Substitutions in a minibinder against an HTH marR-type domain-containing protein

The target was an HTH marR-type domain-containing protein from Actinomycetes.

Target sequence: MDSHLAAVEQALIAMRRSQSRRALAELAVPAFDVLDVVETAERTGTQATVSSVASALHVDQPRASKLVTSAVDSGLVSRVADKADGRRVLLVRTPRGRATSAELHRARQAACASAMDGWTDEERVAFAELLTRFVSVFGAR

Starting binder sequence: MSKEEKIEKMEKYKEESEKDFDKKLEKVKKDLEALGLPEQAKIIAIQLRAFFDINIGFDTAELNILLS

Predicted starting complex, target first:
């Protein structure tokens, strides 16, 4: 048994159980997840749709549709017709959505900095590199 | 739900989550120490605490933005 793998496994299980986002569904705005997906599509030059939201968030189409509607109702995202296919609906951020994305990035990175308060620069860099590598293996699957 | 109710529910969530996390973290540390891996227990505990704090911080930031 690889003791390091077992330790990482147990740590992640404990973390996930302690931080269930489903318990926050009533408080947190799932619309921010949609906002993030649409932002990524805009930054990477790809198109965002209800289907791509479903894929990115690992939810079925009905759930993705409800999340998108919530983001639209919050004024963060709007639906626009695809010029190449008028029956296809694309998702774009509104000006309020772009401002909200910027605010979220600043606040989230401040939370990261606070959690690593007192860490050496080497520790911060190593953590960021190892976490990124670890997550990218799961994202490829 | 009112703004005040959302804030109160978030604070209760954070308190309960931290108590649960602390309990589970202590078990992980003890399990690693029993395996003869006390240095790994220290390193993992620091990283898990940071990851927990980051996730709570994200939830807090998102609620604050929603309420602003």
């Amino acid at each position: 048994m690889d003791s390091h793998l077992a330790a990482v496994e147990q740590a992640l299980i404990a973390m996930r159980r302690s931080q269930s986002r489903r318990a926050l569904a009533e408080l947190a705005v799932p619309a921010f997840d949609v906002l993030d997906v649409v932002e990524t599509a805009e930054r990477t030059g790809t198109q965002a749709t209800v289907s791509s939201v479903a894929s990115a968030l690992h939810v079925d189409q009905p759930r993705a549709s409800k999340l998108v509607t919530s983001a639209v109702d919050s004024g963060l995202v709007s639906r626009v017709a695809d010029k190449a296919d008028g029956r296809r609906v694309l998702l774009v951020r509104t000006p309020r959505g772009r401002a909200t994305s910027a605010e979220l990035h600043r606040a989230r990175q401040a939370a990261c900095a606070s959690a690593m308060d007192g860490w050496t620069d080497e520790e911060r860099v190593a953590f960021a590199e190892l976490l990124t590598r670890f997550v990218s293996v799961f994202g490829a699957r | 739900m009112s703004k005040e109710e959302k804030i109160e529910k978030m604070e209760k969530y954070k308190e309960e989550s931290e108590k649960d996390f602390d309990k589970k973290l202590e078990k992980v540390k003890k399990d690693l120490e029993a395996l003869g891996l006390p240095e790994q227990a220290k390193i993992i505990a620091i990283q898990l605490r940071a990851f927990f704090d980051i996730n709570i911080g994200f939830d807090t930031a998102e609620l604050n933005i929603l309420l602003s």

Nothing was tested at the bench, and all structures and changes in binding are computed predictions.

1. The starting binder served as the first template. It received alanine in place of Phe58, a second-helix residue whose ring lay against the target's Arg108 and Cys112. Swapped into the template, this substitution was predicted to impair binding. The mutant could not be placed reliably on the target, probably because a methyl group cannot cover the surface that the ring had covered.

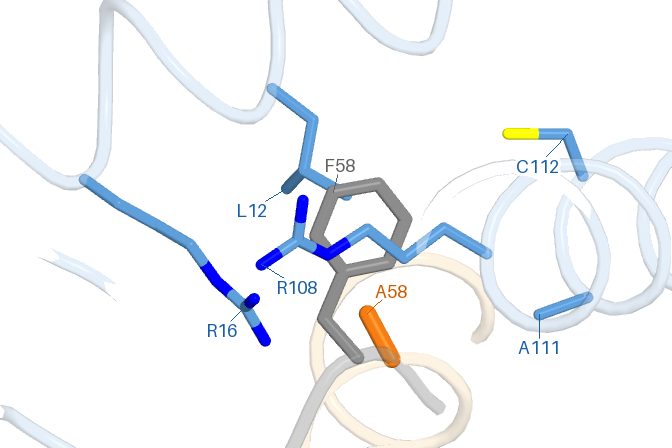
Alanine in place of Phe58, with the old side chain gray, the new one orange, and target residues including Arg108, Ala111 and Cys112 blue. In every panel, a dashed line is a polar contact in that particular model; only those that persist from model to model count as bonds in the text.

2. This mutant combined leucine in place of Lys9 with isoleucine in place of both Leu32 and Asp53. Lys9 had formed a salt bridge with target Glu26 and touched Leu27, Asp53 had rested on target Ala115, and Leu32 had no regular partner. Under these substitutions, predicted affinity went down. No dependable model of the complex emerged, and the loss could not be assigned to any one change.

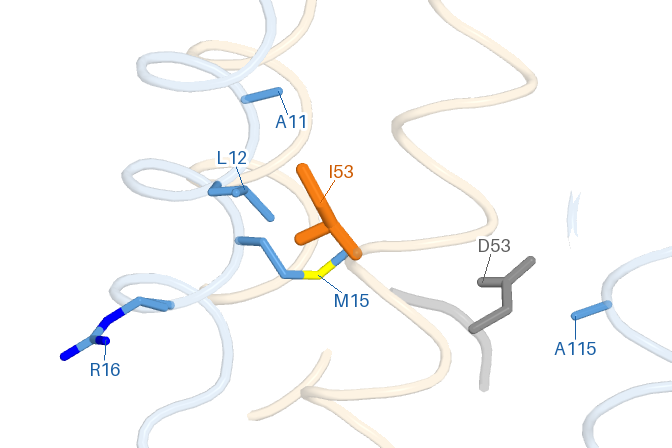
Isoleucine in place of Asp53, overlaid on the template's pose, with target Met15, Arg16 and Ala115.

3. Asparagine was put in place of Asp20, glutamate in place of Asp59 and leucine in place of Ile65. On the target, Asp20 had grazed Arg17, Asp59 had paired with Arg21, and Ile65 had nestled against Phe32, Glu103 and Leu104. Modelled binding, given these substitutions, dropped, and the binder's position became uncertain. Each change was conservative, which suggests that at least one site was sensitive to exact charge, reach or branching.

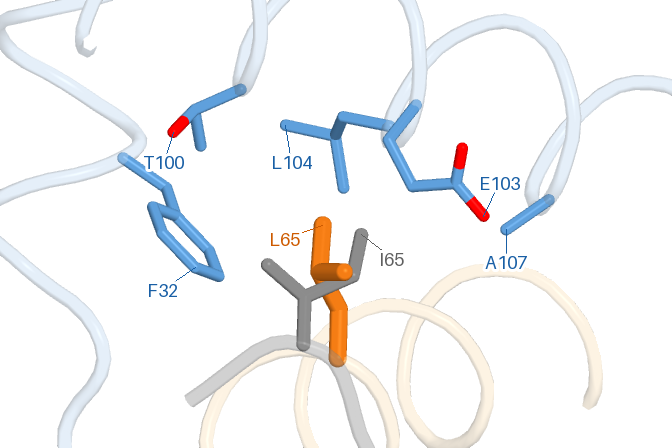
Leucine in place of Ile65, with target Phe32, Glu103 and Leu104.

4. Glutamate was tried in place of Phe58, the ring that met target Arg108 and Cys112. Introduced into the template, it weakened predicted binding and left no trustworthy bound structure. A carboxylate might in principle pair with the arginine, but this result and the alanine mutant together suggested that the site needed a large nonpolar surface.

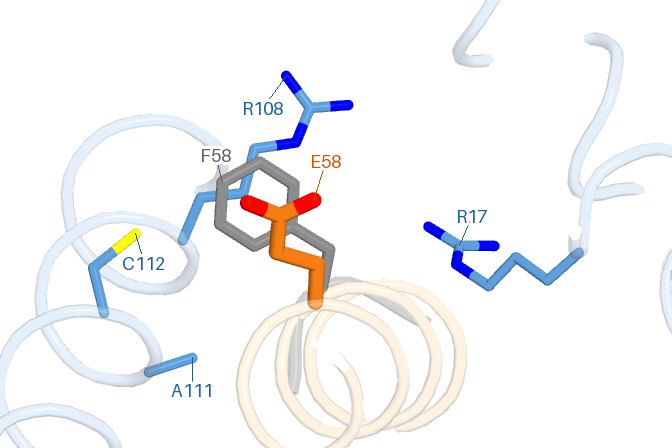
Glutamate in place of Phe58, with target Arg108, Ala111 and Cys112.

5. Tyrosine went in place of both Phe52 and Asn55, neither in steady contact with the target, and glutamine in place of Glu62. That glutamate had touched target Phe32 and Leu104 and formed a salt bridge with Arg108. With these changes, computed affinity went down, and the interface could not be defined. Glutamine keeps roughly the shape of glutamate without its charge, so loss of the salt bridge was a plausible cause, though it was not tested separately.

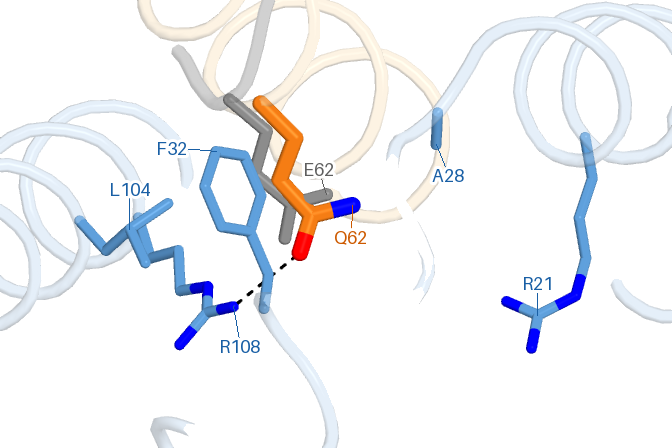
Glutamine in place of Glu62, with target Phe32, Leu104 and Arg108.

6. Serine was put in place of Phe21, a first-helix residue that made no consistent contact with the target. Predicted binding of this mutant dropped, and its placement was unreliable. Target contacts did not explain the loss, though the ring may have helped hold the binder's own helices together.

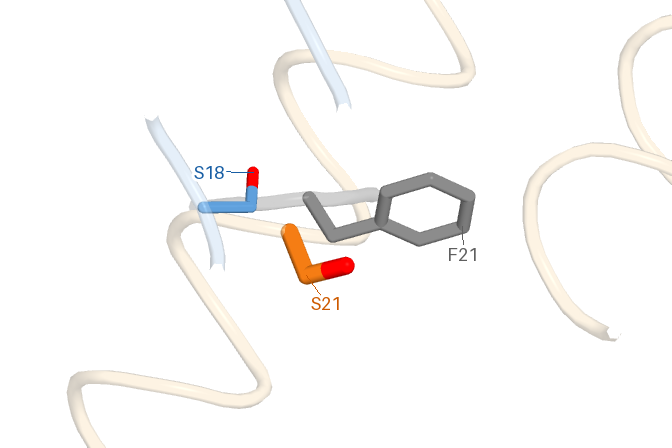
Serine in place of Phe21, overlaid on the template's pose, with target Ser18.

7. This mutant had asparagine in place of Ala50, isoleucine in place of Phe52 and tyrosine in place of Ile54. Ala50 had lain against target Ala115 and Trp119, and Ile54 against target Cys112 and Ala115, while Phe52 had no lasting contact. Built into the template, the set impaired modelled binding. No clear arrangement of the complex resulted. Larger, more polar side chains at positions 50 and 54 may have crowded a closely fitted nonpolar patch.

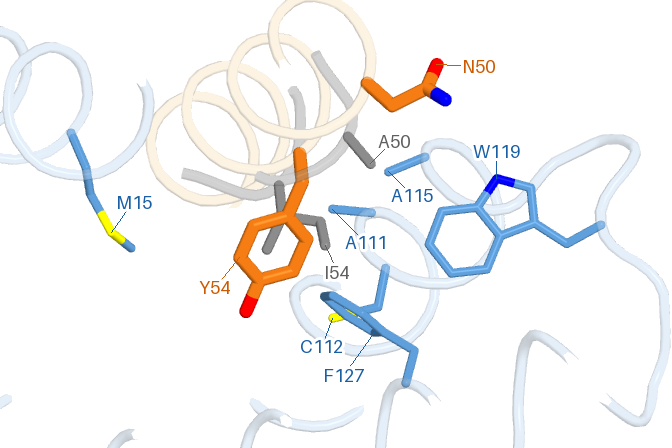
Tyrosine in place of Ile54 and asparagine in place of Ala50, with target Cys112, Ala115 and Trp119.

8. Tyrosine in place of Phe52, which had no regular target partner, was next examined alone. Under this substitution, predicted affinity held about steady, and the template was retained. The tyrosine likewise did not engage the target, so its hydroxyl apparently mattered little. The loss in mutant 5 therefore more likely involved position 55 or 62.

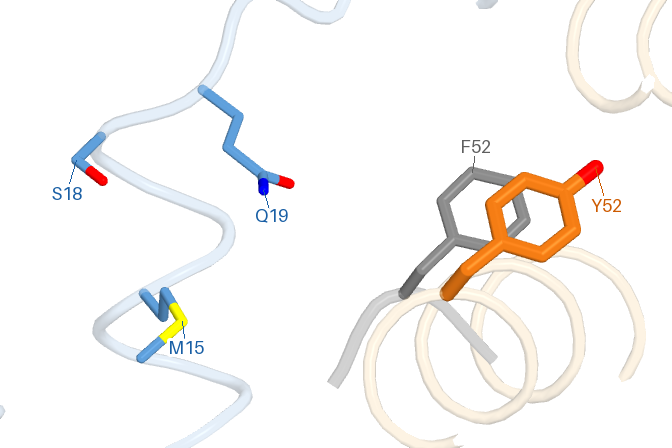
Tyrosine in place of Phe52, with target Met15, Ser18 and Gln19.

9. Leucine in place of Lys9 was combined with serine in place of Ala50 and glutamine in place of Ile65. On the target, Lys9 had met Glu26 and Leu27, Ala50 had met Ala115 and Trp119, and Ile65 had met Phe32, Glu103 and Leu104. Computed binding, given these changes, fell, and no new contacts could be assigned with confidence. Polar groups at positions 50 and 65 may have been costly to bury against largely nonpolar surfaces.

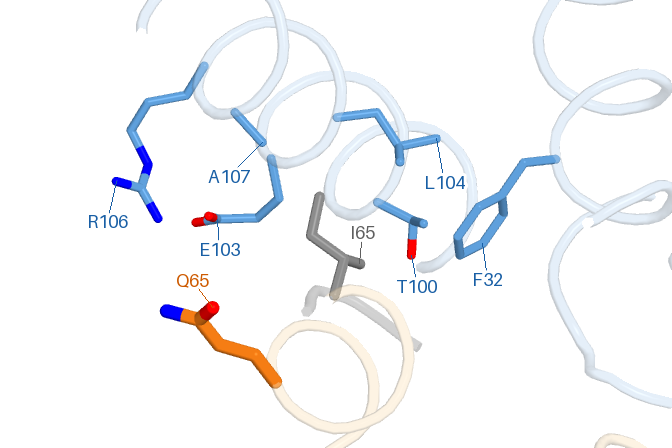
Glutamine in place of Ile65, with target Phe32, Glu103 and Leu104.

10. Leucine was then tried on its own in place of Lys9, the partner of target Glu26 and Leu27. Swapped into the template, it did not appreciably alter predicted binding and was not carried forward. The leucine kept the contact with Leu27 but gave up the salt bridge, which thus seemed to contribute little. The losses in mutants 2 and 9 probably depended on their other substitutions.

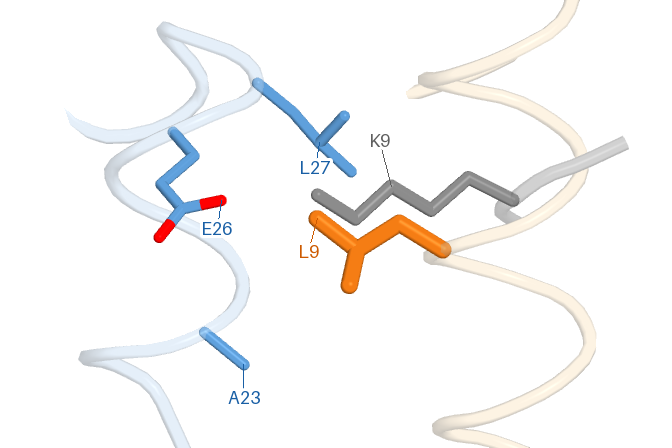
Leucine in place of Lys9, with target Ala23, Glu26 and Leu27.

11. Phenylalanine went in place of Met10, tyrosine in place of Asp53 and asparagine in place of Gly57. Met10 had touched target Leu24 and Leu27, Asp53 had touched target Ala115, and Gly57 had just reached target Ala111. Under these substitutions, modelled affinity went down, with no settled binding geometry. All three added bulk, so crowding was a reasonable, if unproven, explanation.

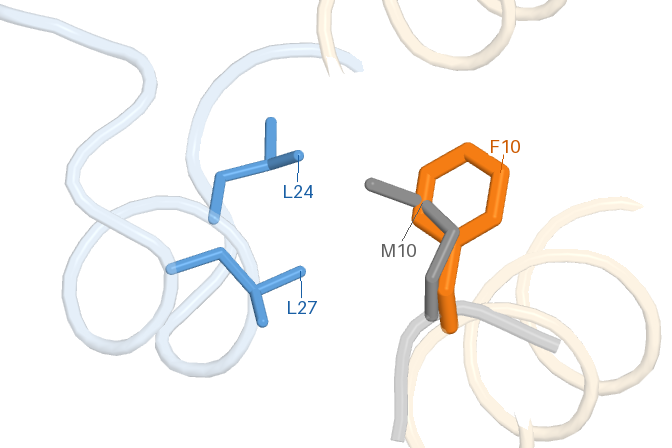
Phenylalanine in place of Met10, with target Leu24 and Leu27.

12. This mutant carried valine in place of Leu48, isoleucine in place of Glu62 and leucine in place of Ile65. Leu48 had rested on target Ala11. Glu62 and Ile65 had shared target Phe32 and Leu104, the former also pairing with Arg108 and the latter touching Glu103. Predicted binding dropped, and the complex was poorly defined. As in mutant 5, the charge facing Arg108 was removed, although altered packing at either other site could also have been responsible.

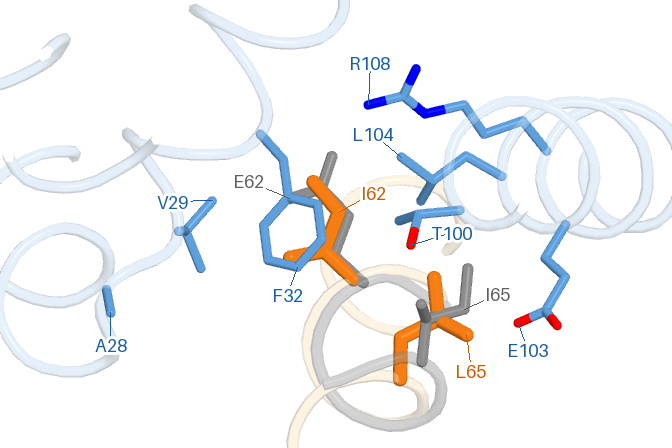
Isoleucine in place of Glu62 and leucine in place of Ile65, with target Phe32, Leu104 and Arg108.

13. Lysine was put in place of Ile46, a second-helix residue that leaned on target Trp119. Introduced into the template, it was predicted to boost binding greatly. The lysine still lay against Trp119 and added a salt bridge with target Glu123. Elsewhere, binder Asn55 gained a backbone hydrogen bond with target Arg16, and binder Glu62 lost touch with target Leu104. Lysine probably suited the site because its hydrocarbon stem could cover the indole ring while its charged tip reached the carboxylate. This mutant became the template.

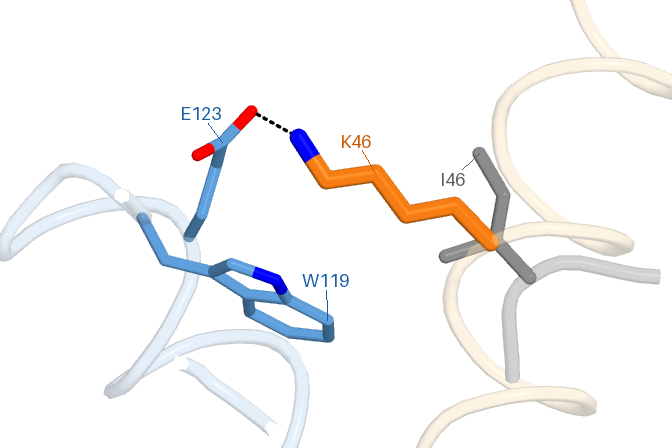
Lysine in place of Ile46, with target Trp119 and Glu123.

14. The new template received glutamate in place of Met10, isoleucine in place of Phe51 and serine in place of Leu66. In that template, Met10 had touched target Leu27, Phe51 target Leu12, Met15 and Leu131, and Leu66 target Val29. Under these substitutions, predicted affinity went up. Glu10 kept Leu27 and formed a salt bridge with target Arg22, Ile51 met target Met15 and Phe127, and Ser66 met target Val29 and Phe32. The binder also shifted, bringing its Tyr13 and Asp20 to target Arg21 and its Lys24 near the like-charged target Arg17, while giving up contacts with target Glu9, Leu12 and Arg16. New charge pairs and a different fit may both have helped, but no substitution could be credited singly. All three were carried forward.

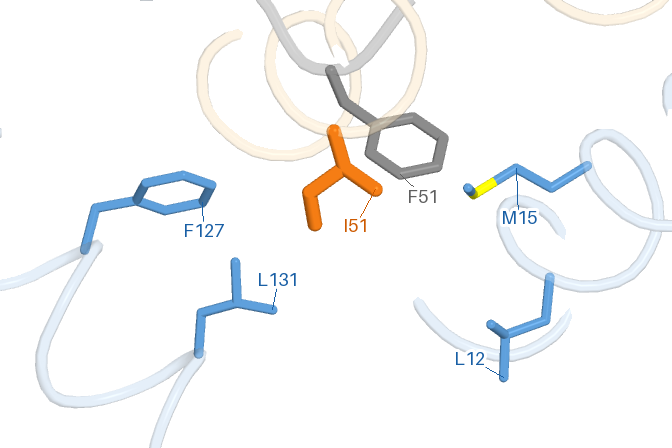
Isoleucine in place of Phe51, with target Leu12, Met15, Phe127 and Leu131.

15. Methionine went in place of Val28, glutamine in place of Leu32 and valine in place of Gln47. On the target, Val28 had touched Ala7 and Gln10, Leu32 had touched Ser3, and Gln47 had touched Phe127. Modelled binding, given these substitutions, rose. Met28 rested on Ala7, Gln32 hydrogen-bonded to the backbone of Ser3, and Val47 lay against Phe127, as binder Ile54 now did too. Further hydrogen bonds joined binder Lys9 to the backbone of target Ala25 and binder Gln40 to Ser3. The gain may have come from matching polar groups to the serine and nonpolar ones to the phenylalanine, though the contributions were not separated. This mutant became the template.

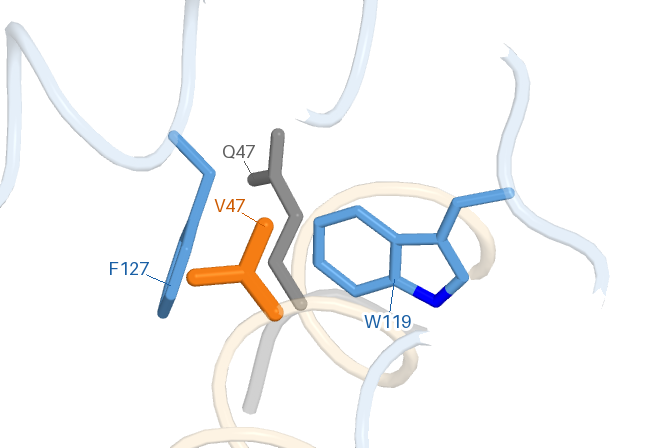
Valine in place of Gln47, with target Trp119 and Phe127.

16. Isoleucine was put in place of Ala50, whose methyl group sat against target Trp119. Swapped into the template, it severely impaired predicted binding, and no credible complex was obtained. There was probably no room for a branched side chain. The losses in mutants 7 and 9, which enlarged this residue among other changes, were consistent with that reading.

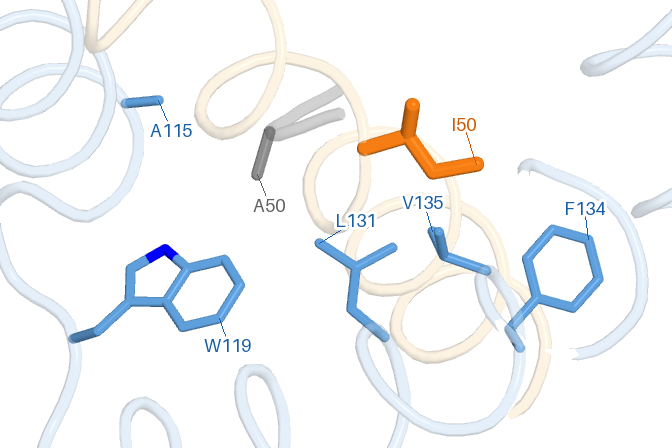
Isoleucine in place of Ala50, overlaid on the template's pose, with target Ala115, Trp119 and Leu131.

17. Threonine was tried in place of Asn55, which only brushed target Ser18 and Gln19. Under this substitution, computed affinity went down. The threonine made glancing contact with target Met15, while binder Lys9 lost its hydrogen bond and packing with target Ala25, and binder Ile44 parted from target His4. These distant losses suggested a small change in how the binder sat, since the local contacts explained little.

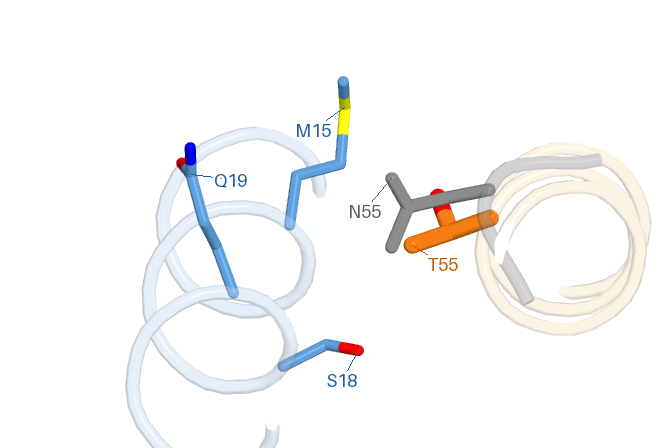
Threonine in place of Asn55, with target Met15, Ser18 and Gln19.

18. This mutant had glycine in place of Lys9, tyrosine in place of Ile51 and glutamine in place of Asp59. Lys9 had engaged target Ala25 and Leu27, and Ile51 target Met15 and Phe127. Asp59 had held target Arg22 through packing, a salt bridge and a backbone hydrogen bond. Predicted binding dropped sharply, and the binder could not be positioned with any certainty. Each change was a possible cause, since glycine tends to loosen helices, tyrosine brought a bulky ring and a hydroxyl to a nonpolar site, and glutamine removed a paired charge.

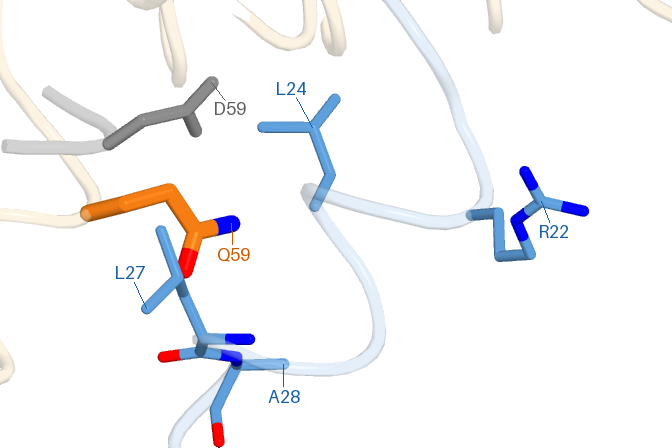
Glutamine in place of Asp59, with target Arg22, Leu24 and Leu27.

19. Lysine went in place of Gln40, serine in place of Asp59 and tyrosine in place of Ser66. Gln40 had hydrogen-bonded to target Ser3, Asp59 had paired with target Arg22, and Ser66 had touched target Val29 and Phe32. Built into the template, the set greatly impaired modelled binding and left the interface unresolved. Like mutants 3 and 18, this one lacked Asp59, which pointed to that residue without isolating it.

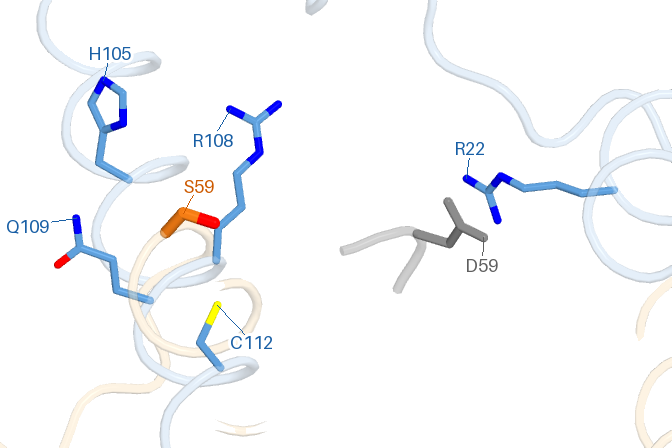
Serine in place of Asp59, overlaid on the template's pose, with target Arg22, Arg108 and Cys112.

The best design overall was mutant 15, which had a confidently modelled interface and was predicted to bind far better than the starting binder. It differed from the start in carrying Glu10, Met28, Gln32, Lys46, Val47, Ile51 and Ser66.

Final binder sequence: MSKEEKIEKEEKYKEESEKDFDKKLEKMKKDQEALGLPEQAKIIAKVLRAIFDINIGFDTAELNISLS

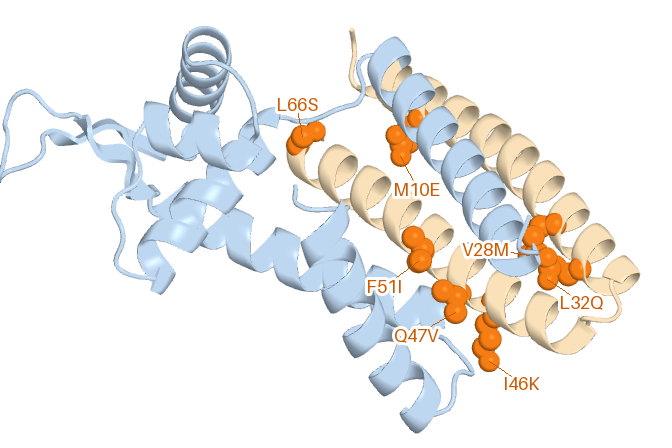
The whole final complex, with the target pale blue, the binder pale orange and the side chains that differ from the start shown as orange spheres.

Against this target, the predictions favored a closely fitted nonpolar face on the binder's second helix. It comprised a small alanine at position 50 against target Trp119, aliphatic residues at 47, 51 and 54 around target Phe127, an aromatic ring at 58 against target Arg108 and Cys112, and isoleucine at 65 beside target Phe32 and Leu104.

Around that face they favored complementary charges and hydrogen bonds. The clearest case was lysine at 46, spanning target Trp119 and Glu123. Support for acidic residues at 10 and 59 facing target Arg22, glutamate at 62 facing target Arg108, and glutamines at 32 and 40 facing target Ser3 came only from combined substitutions. The predictions argued against adding bulk at position 50, putting a small or acidic residue at 58 and, less certainly, neutralizing 59 or 62. They also disfavored serine at 21 and threonine at 55, so a binder residue with little target contact was not necessarily free to change.